# Reading nanobody mutants against an ArpU family regulator

The target was an ArpU family transcriptional regulator from Peribacillus, possibly just one domain of it.

Target sequence: MKENQPQFTEKEIHKLVIAELRKYKVLKIQLANLKERNRAGMSDLFPIIRERDEKNYLKVNQIERAIEESLDTLERELIEKKYLSTQDPTDLEVYLEMGIKKAKYYAKKKEALNSIATALGMI

Starting nanobody, numbered sequentially like the target: QVQLVESGGGLVQAGGSLRLSCAASGFTLDGGVLRWYRQAPGKEREWVAAIMLLFDSTYYADSVKGRFTISRDNAKNTVYLQMNSLKPEDTAVYYCNVKPSFFSSDGESYWGQGTQVTVSA

Computed backbone of the complex, before any changes:
Amino acid sequence: MKENQPQFTEKEIHKLVIAELRKYKVLKIQLANLKERNRAGMSDLFPIIRERDEKNYLKVNQIERAIEESLDTLERELIEKKYLSTQDPTDLEVYLEMGIKKAKYYAKKKEALNSIATALGMI
Amino acid sequence: QVQLVESGGGLVQAGGSLRLSCAASGFTLDGGVLRWYRQAPGKEREWVAAIMLLFDSTYYADSVKGRFTISRDNAKNTVYLQMNSLKPEDTAVYYCNVKPSFFSSDGESYWGQGTQVTVSA
Repeated sequence: MKENQPQFTEKEIHKLVIAELRKYKVLKIQLANLKERNRAGMSDLFPIIRERDEKNYLKVNQIERAIEESLDTLERELIEKKYLSTQDPTDLEVYLEMGIKKAKYYAKKKEALNSIATALGMI
Repeated sequence: QVQLVESGGGLVQAGGSLRLSCAASGFTLDGGVLRWYRQAPGKEREWVAAIMLLFDSTYYADSVKGRFTISRDNAKNTVYLQMNSLKPEDTAVYYCNVKPSFFSSDGESYWGQGTQVTVSA
């Protein structure tokens, strides 16, 4: 019998998801740099360099799976444009570029963040 | 100069197989993401599958999991979609889309022209 609900509010969960998406950007760059160094003929000599690199690879894959497999096409575009771009666009800039109305944008944003949170086991 | 060309579509009986190709020219498929989409007449474009080109991680829509498989030939700068156990509902124009740079705000994605797949009952 469950007496307690999850401790996090929706807003708090969304902040955590957004933080994970921003970390994912950095982690992906770090792994790309690692692959580039290893490609110089050393990749077969160092299949696993550090436990940290294995953890980072797993986290990257989990976030990619969430983005590709748990979101619809519009939600994916929204997450990529808003949180995975090198720009820091406002919500207004994103939904105008996407060509959708404000109400639909915020509904899709909420759905996308909730889907990613679920896929990552946060809720 | 930058171009994606899909090929390998055709007419096939239900239960049959086809292999689609997405060949890139003008850039190398060595990073970013390549996604397959399909669009049946009168329907919205539907995501089918993706490959993350850094480590070849693949992802599939539930409707095609276990039947479709992405593979690559780096020497030919080409990604393949092997489609097995085809069903009439797989009938569509199939498109590949490539985003060569993951996180660039000016990162362009490129679309091929599409290849028709028709699965007869």

All structures and binding changes described here were predicted by computer, not observed in experiments.

## 1. R35T

The binder's R35, in CDR1, formed salt bridges with target E68 and E80 and lay against R76 despite their like charges. The R35T mutant was predicted to bind worse than the starting design. The nanobody adopted a different pose, with T35 only grazing target F8. A short, neutral threonine could not bridge the glutamates, which probably removed an anchor.

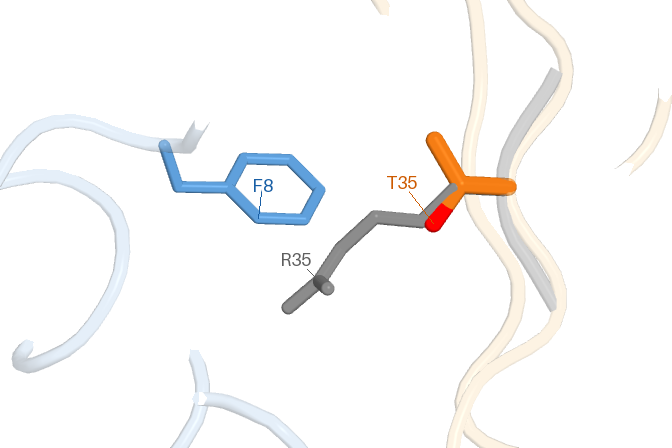
R35T near target F8, with the old binder overlaid on the new pose (old side chain gray, new orange, target residues blue). The close-ups each come from a single predicted structure, whose polar contacts are dashed; a bond that most other predictions lack is treated as absent in the text.

## 2. R35E + S105F

Here the same arginine was changed along with the binder's S105, in CDR3, which brushed target S85, T86 and Q87. Predicted binding showed a large loss, and no reliable pose emerged. E35 would plausibly repel the two glutamates that arginine had attracted, although the bulky F105 may also have contributed.

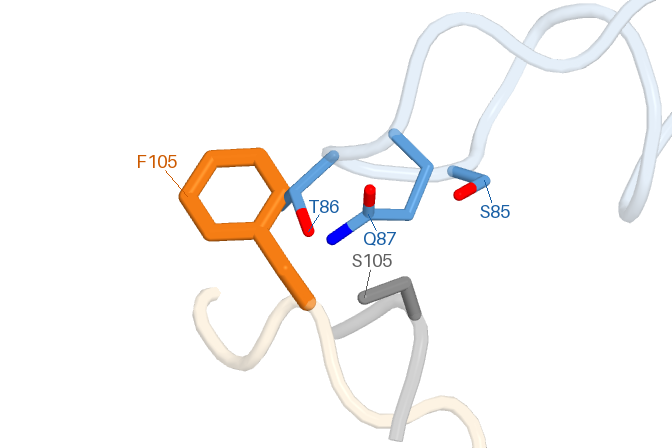
S105F overlaid on the earlier pose, beside target S85, T86 and Q87.

## 3. F103S

The binder's F103, in CDR3, rested on target Y24, K25 and K28, and its backbone hydrogen-bonded to that of T86. F103S appeared detrimental to predicted binding. The pose shifted, and serine kept a backbone bond to T86 but lost the packing. The ring probably mattered because it covered the target's tyrosine and the hydrocarbon stems of its lysines.

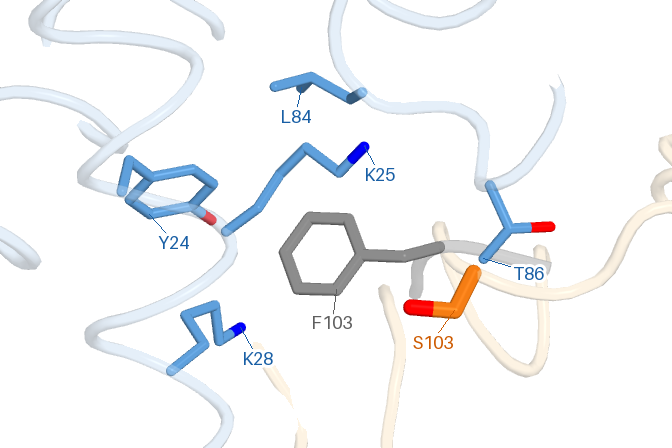
F103S with target Y24, K25, K28, L84 and T86.

## 4. Y59N + F102T

The binder's Y59, in CDR2, lay across target E64, R65, E68 and E69, while F102, in CDR3, leaned on K28. The model suggested that the pair hindered recognition. In a different pose, N59 hydrogen-bonded to the backbone of target Q7 and touched F8, and T102 bonded to the backbone of A119. These contacts apparently did not make up for the original site, though neither change could be blamed alone.

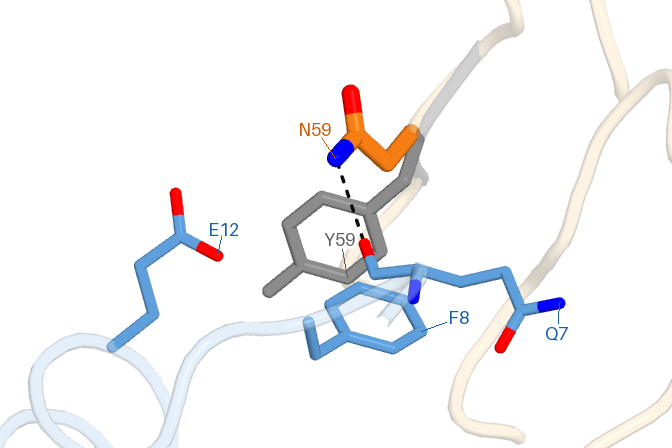
Y59N near target Q7, F8 and E12, with the old binder overlaid on the new pose.

## 5. Y59D + F103E

These changes replaced the binder's rings on the target's E64–E69 stretch and Y24 patch with acids. Grafting them onto the best design so far, still the starting one, greatly loosened its predicted grip. The model found no convincing pose. Lost packing and repulsion between D59 and the target's glutamates were both plausible causes.

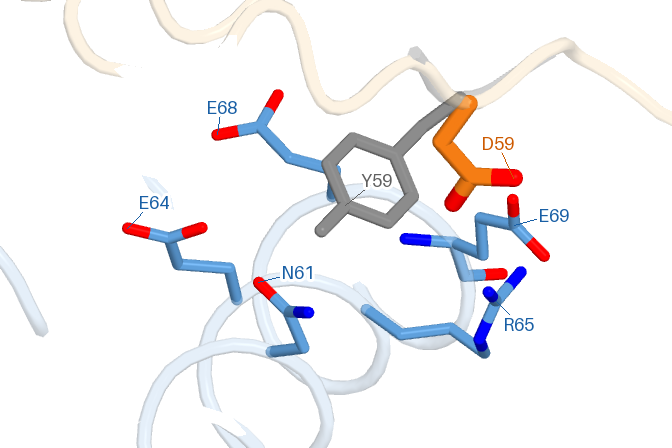
Y59D overlaid on the earlier pose, with target N61, E64, R65, E68 and E69.

## 6. Y59K

This change put a positive charge where the binder's tyrosine had touched three target glutamates and R65. The mutant was predicted to bind worse, and its placement was uncertain. Complementary charge was evidently not enough, perhaps because a flexible lysine could not cover the helix as a flat ring did.

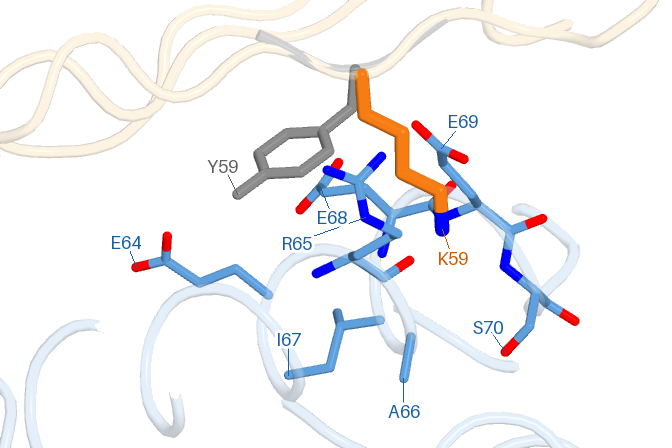
Y59K overlaid on the earlier pose, beside target residues E64 through S70.

## 7. F103A

Alanine replaced the binder's ring on target Y24, K25 and K28. The computed result was a large loss in binding, with no dependable pose. As with serine, a small side chain probably left the patch uncovered, although the contacts did not explain why alanine fared worse.

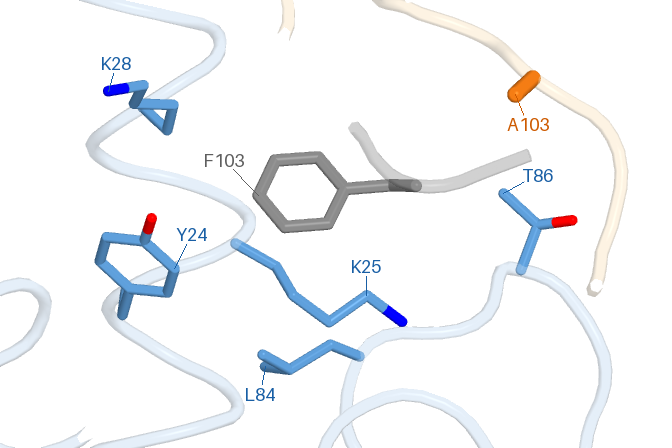
F103A overlaid on the earlier pose, with target Y24, K25, K28, L84 and T86.

## 8. L53P + K99P

The binder's L53, in CDR2, made only glancing contact with target K35, while K99, in CDR3, formed a salt bridge with E80. The two prolines appeared highly detrimental to predicted binding, and no clear pose remained. Proline restricts the backbone and lacks an amide hydrogen, so distortion of either loop could have compounded the loss of the lysine's charge.

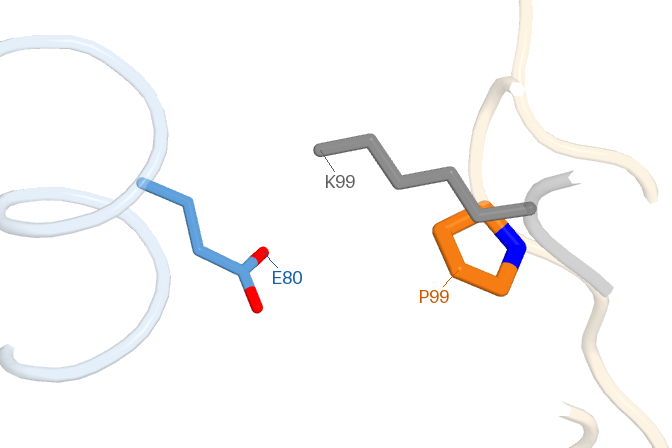
K99P overlaid on the earlier pose, near target E80.

## 9. L54Q

The binder's L54, in CDR2, nestled against target K28, L31, A32 and K35, with a backbone hydrogen bond to K35. The model suggested that L54Q severely hindered recognition, and it could not settle on a pose. Neutral glutamine may have given up leucine's packing without gaining a strong interaction with the lysines in return.

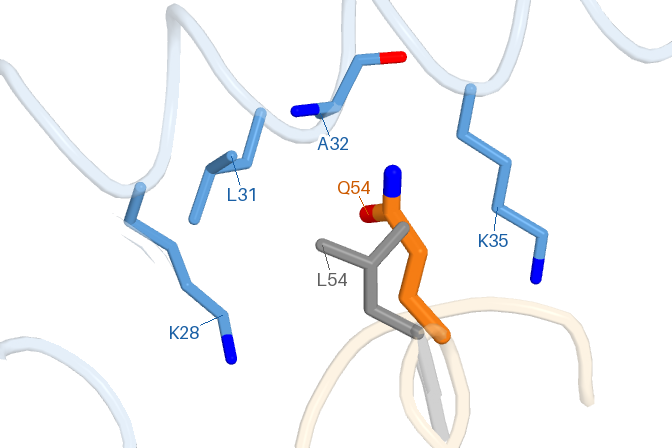
L54Q overlaid on the earlier pose, with target K28, L31, A32 and K35.

## 10. S101G

The binder's S101, in CDR3, had no consistent contact with the target. Introducing glycine loosened the predicted grip and left the pose uncertain. The contacts did not explain this, though glycine may have made the loop carrying F103 too flexible.

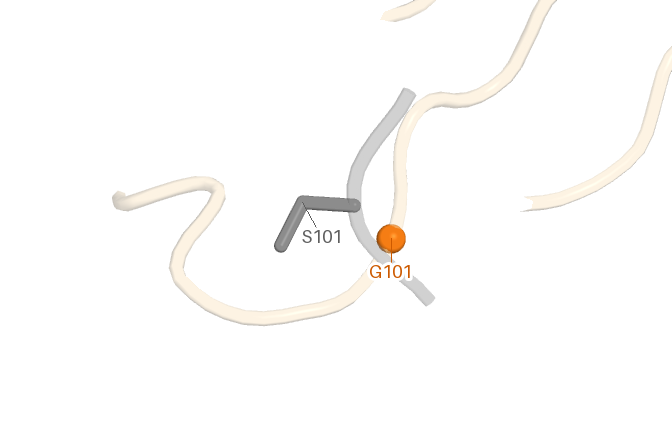
S101G overlaid on the earlier pose, with no target residue close enough to draw.

## 11. S57Q

The binder's S57, in CDR2, hydrogen-bonded to target N61. The S57Q mutant was predicted to bind worse and had no trustworthy pose. Glutamine can also form hydrogen bonds, but it may have been too long for this spacing.

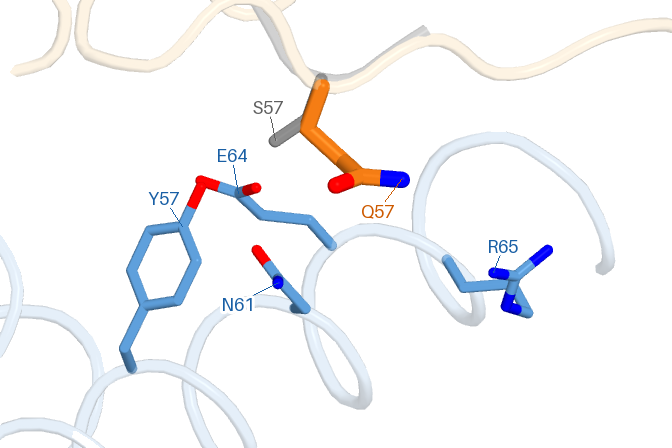
S57Q with target Y57, N61, E64 and R65.

## 12. Y59E

Glutamate replaced the binder's tyrosine over target E64, R65, E68 and E69. Modelled binding fell far below that of the best design so far, with no reliable pose. Lysine and glutamate had now both lost ground here, suggesting that the ring's packing mattered and that negative charge added a further penalty.

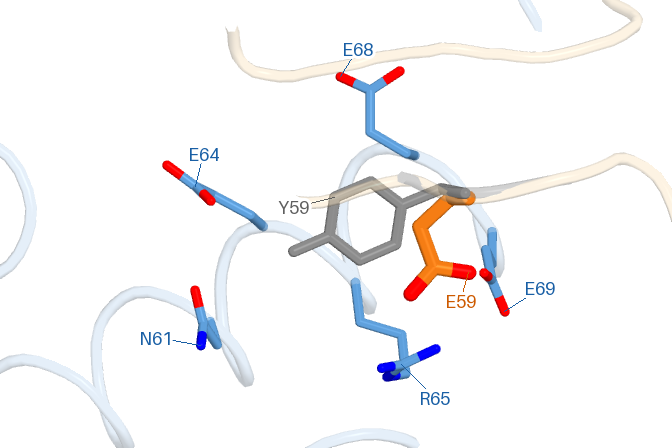
Y59E overlaid on the earlier pose, with target N61, E64, R65, E68 and E69.

## 13. F102L

The binder's F102 had packed against target K28. F102L appeared beneficial to predicted binding, and the mutant became the best design so far. Leucine only skimmed target Y24 and E80, so its own contacts did not account for the gain. A smaller, still hydrophobic residue may have let neighbouring F103 settle better.

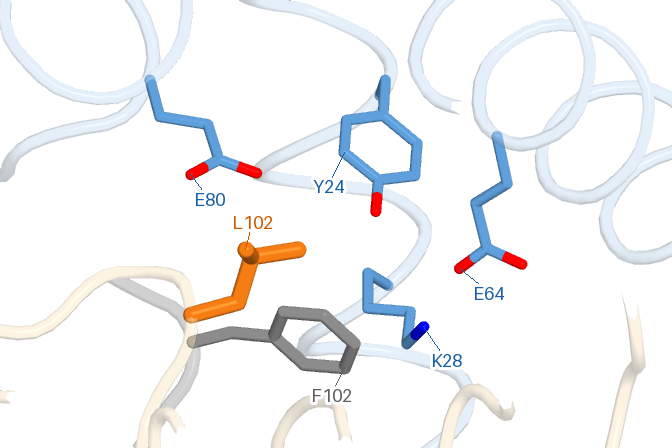
F102L with target Y24, K28, E64 and E80.

## 14. S57A + F103W

With F102L in place, the binder's S57 bonded to target N61, and F103 touched Y24, K25, K28, I29 and L84. The model suggested that this pair greatly hindered recognition, and it gave no firm pose. Alanine lacked the hydrogen-bonding hydroxyl and tryptophan may have overfilled the patch, but their effects could not be separated.

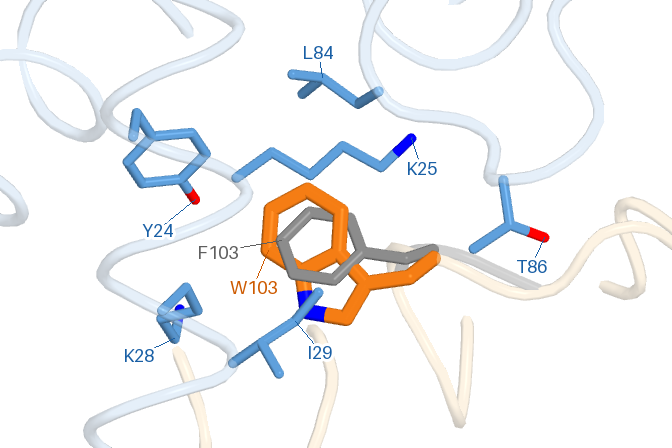
F103W with target Y24, K25, K28, I29, L84 and T86.

## 15. Y59H

The binder's Y59 now hydrogen-bonded to target E64 as well as covering E64, R65, E68 and E69. Grafting Y59H onto the best design so far sharply loosened its predicted grip, leaving the pose unresolved. Histidine's smaller, more polar ring probably matched neither tyrosine's coverage nor the reach of its hydroxyl.

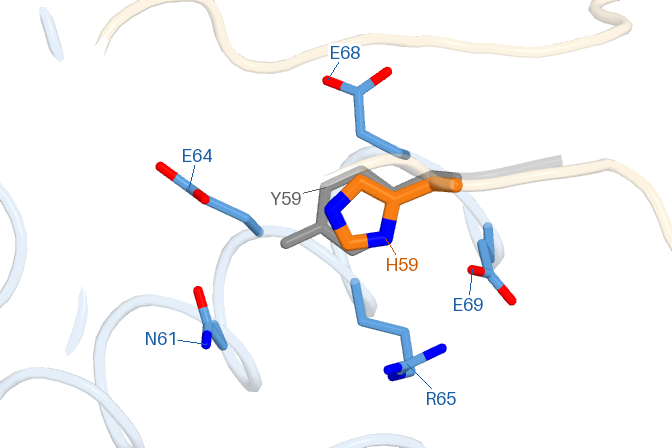
Y59H with target N61, E64, R65, E68 and E69.

## 16. M52Y

The binder's M52, in CDR2, sat against target E64 and E68. The M52Y mutant was predicted to bind better, so this change joined F102L in the best design so far. Tyrosine kept both contacts and added a hydrogen bond to E68, while the binder's R35 gained packing on that glutamate. Combining a broad ring with a hydrogen-bond donor probably suited this acidic surface.

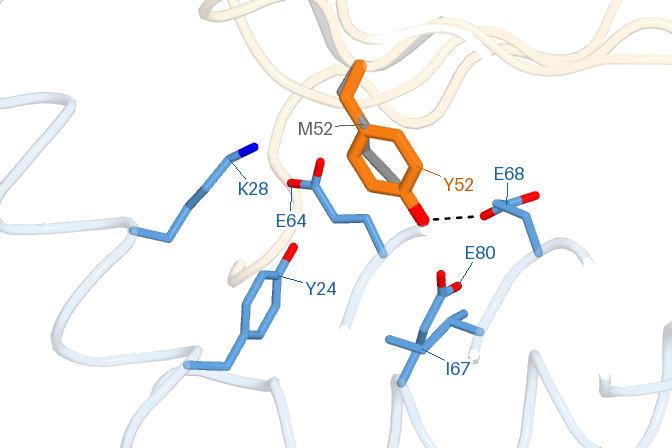
M52Y with target Y24, K28, E64, I67, E68 and E80.

## 17. L54D + D106S

The binder's L54 now touched target K28, A32 and K35, keeping its backbone bond to K35, while D106, in CDR3, grazed K81 and E97. The computed result was a gain in binding over the best design so far, and both changes were kept.

D54 retained the backbone bond and formed a salt bridge with target K28, despite lying near the like-charged E64. S106 made the same faint contacts as before, and the binder's F55 lost its packing on target Y57. The salt bridge could explain why aspartate was accommodated where glutamine was not, but neither change was tested alone.

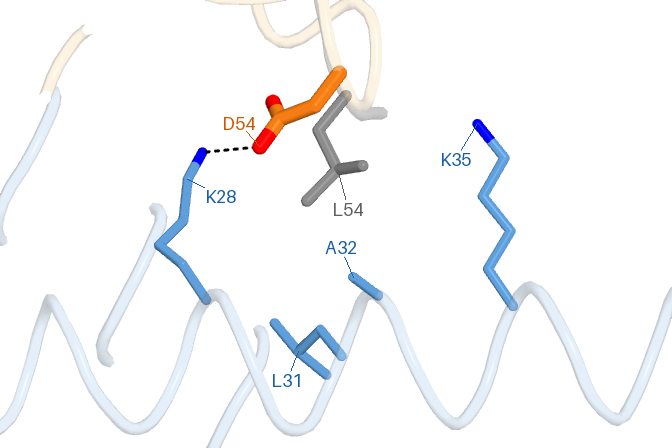
L54D with target K28, L31, A32 and K35.

## The resulting design

The best design overall carried M52Y + L54D + F102L + D106S. It was predicted to bind far better than the start, with a confidently modelled interface.

Final sequence: QVQLVESGGGLVQAGGSLRLSCAASGFTLDGGVLRWYRQAPGKEREWVAAIYLDFDSTYYADSVKGRFTISRDNAKNTVYLQMNSLKPEDTAVYYCNVKPSLFSSSGESYWGQGTQVTVSA

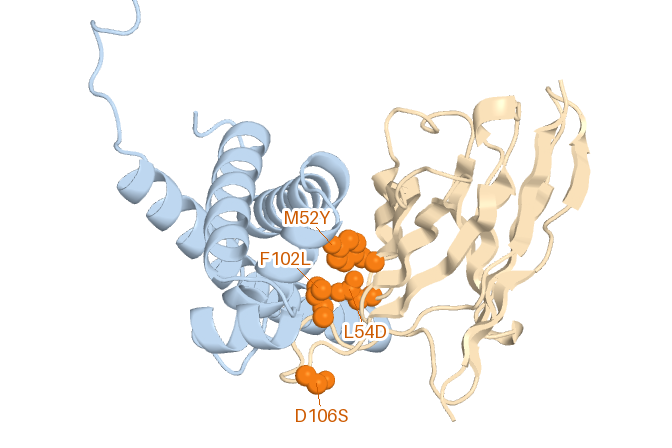
The whole final complex, with the target pale blue, the binder pale orange and side chains that differ from the start as orange spheres.

## What this target wants from a binder

The predictions favored positive charge facing the target's glutamates, above all binder R35 between E68 and E80. Binder K99 and K65 added salt bridges to E80 and E69, though neither was tested alone.

Along the target's E64–E69 stretch, they favored tyrosines at binder positions 52 and 59, which both packed and hydrogen-bonded, supported by the unchanged W47 and A50. Small, polar S57 suited target N61.

On the target's Y24–K35 helix, they favored phenylalanine at binder position 103, with leucine beside it at 102, while the unchanged F55 covered L31 and K35. Aspartate at 54 paired with target K28, although its benefit was seen only together with D106S.

The predictions disfavored removing the charge at binder position 35, shrinking F103, any tested replacement of Y59, glutamine at 54 or 57, glycine at 101, and the paired prolines at 53 and 99.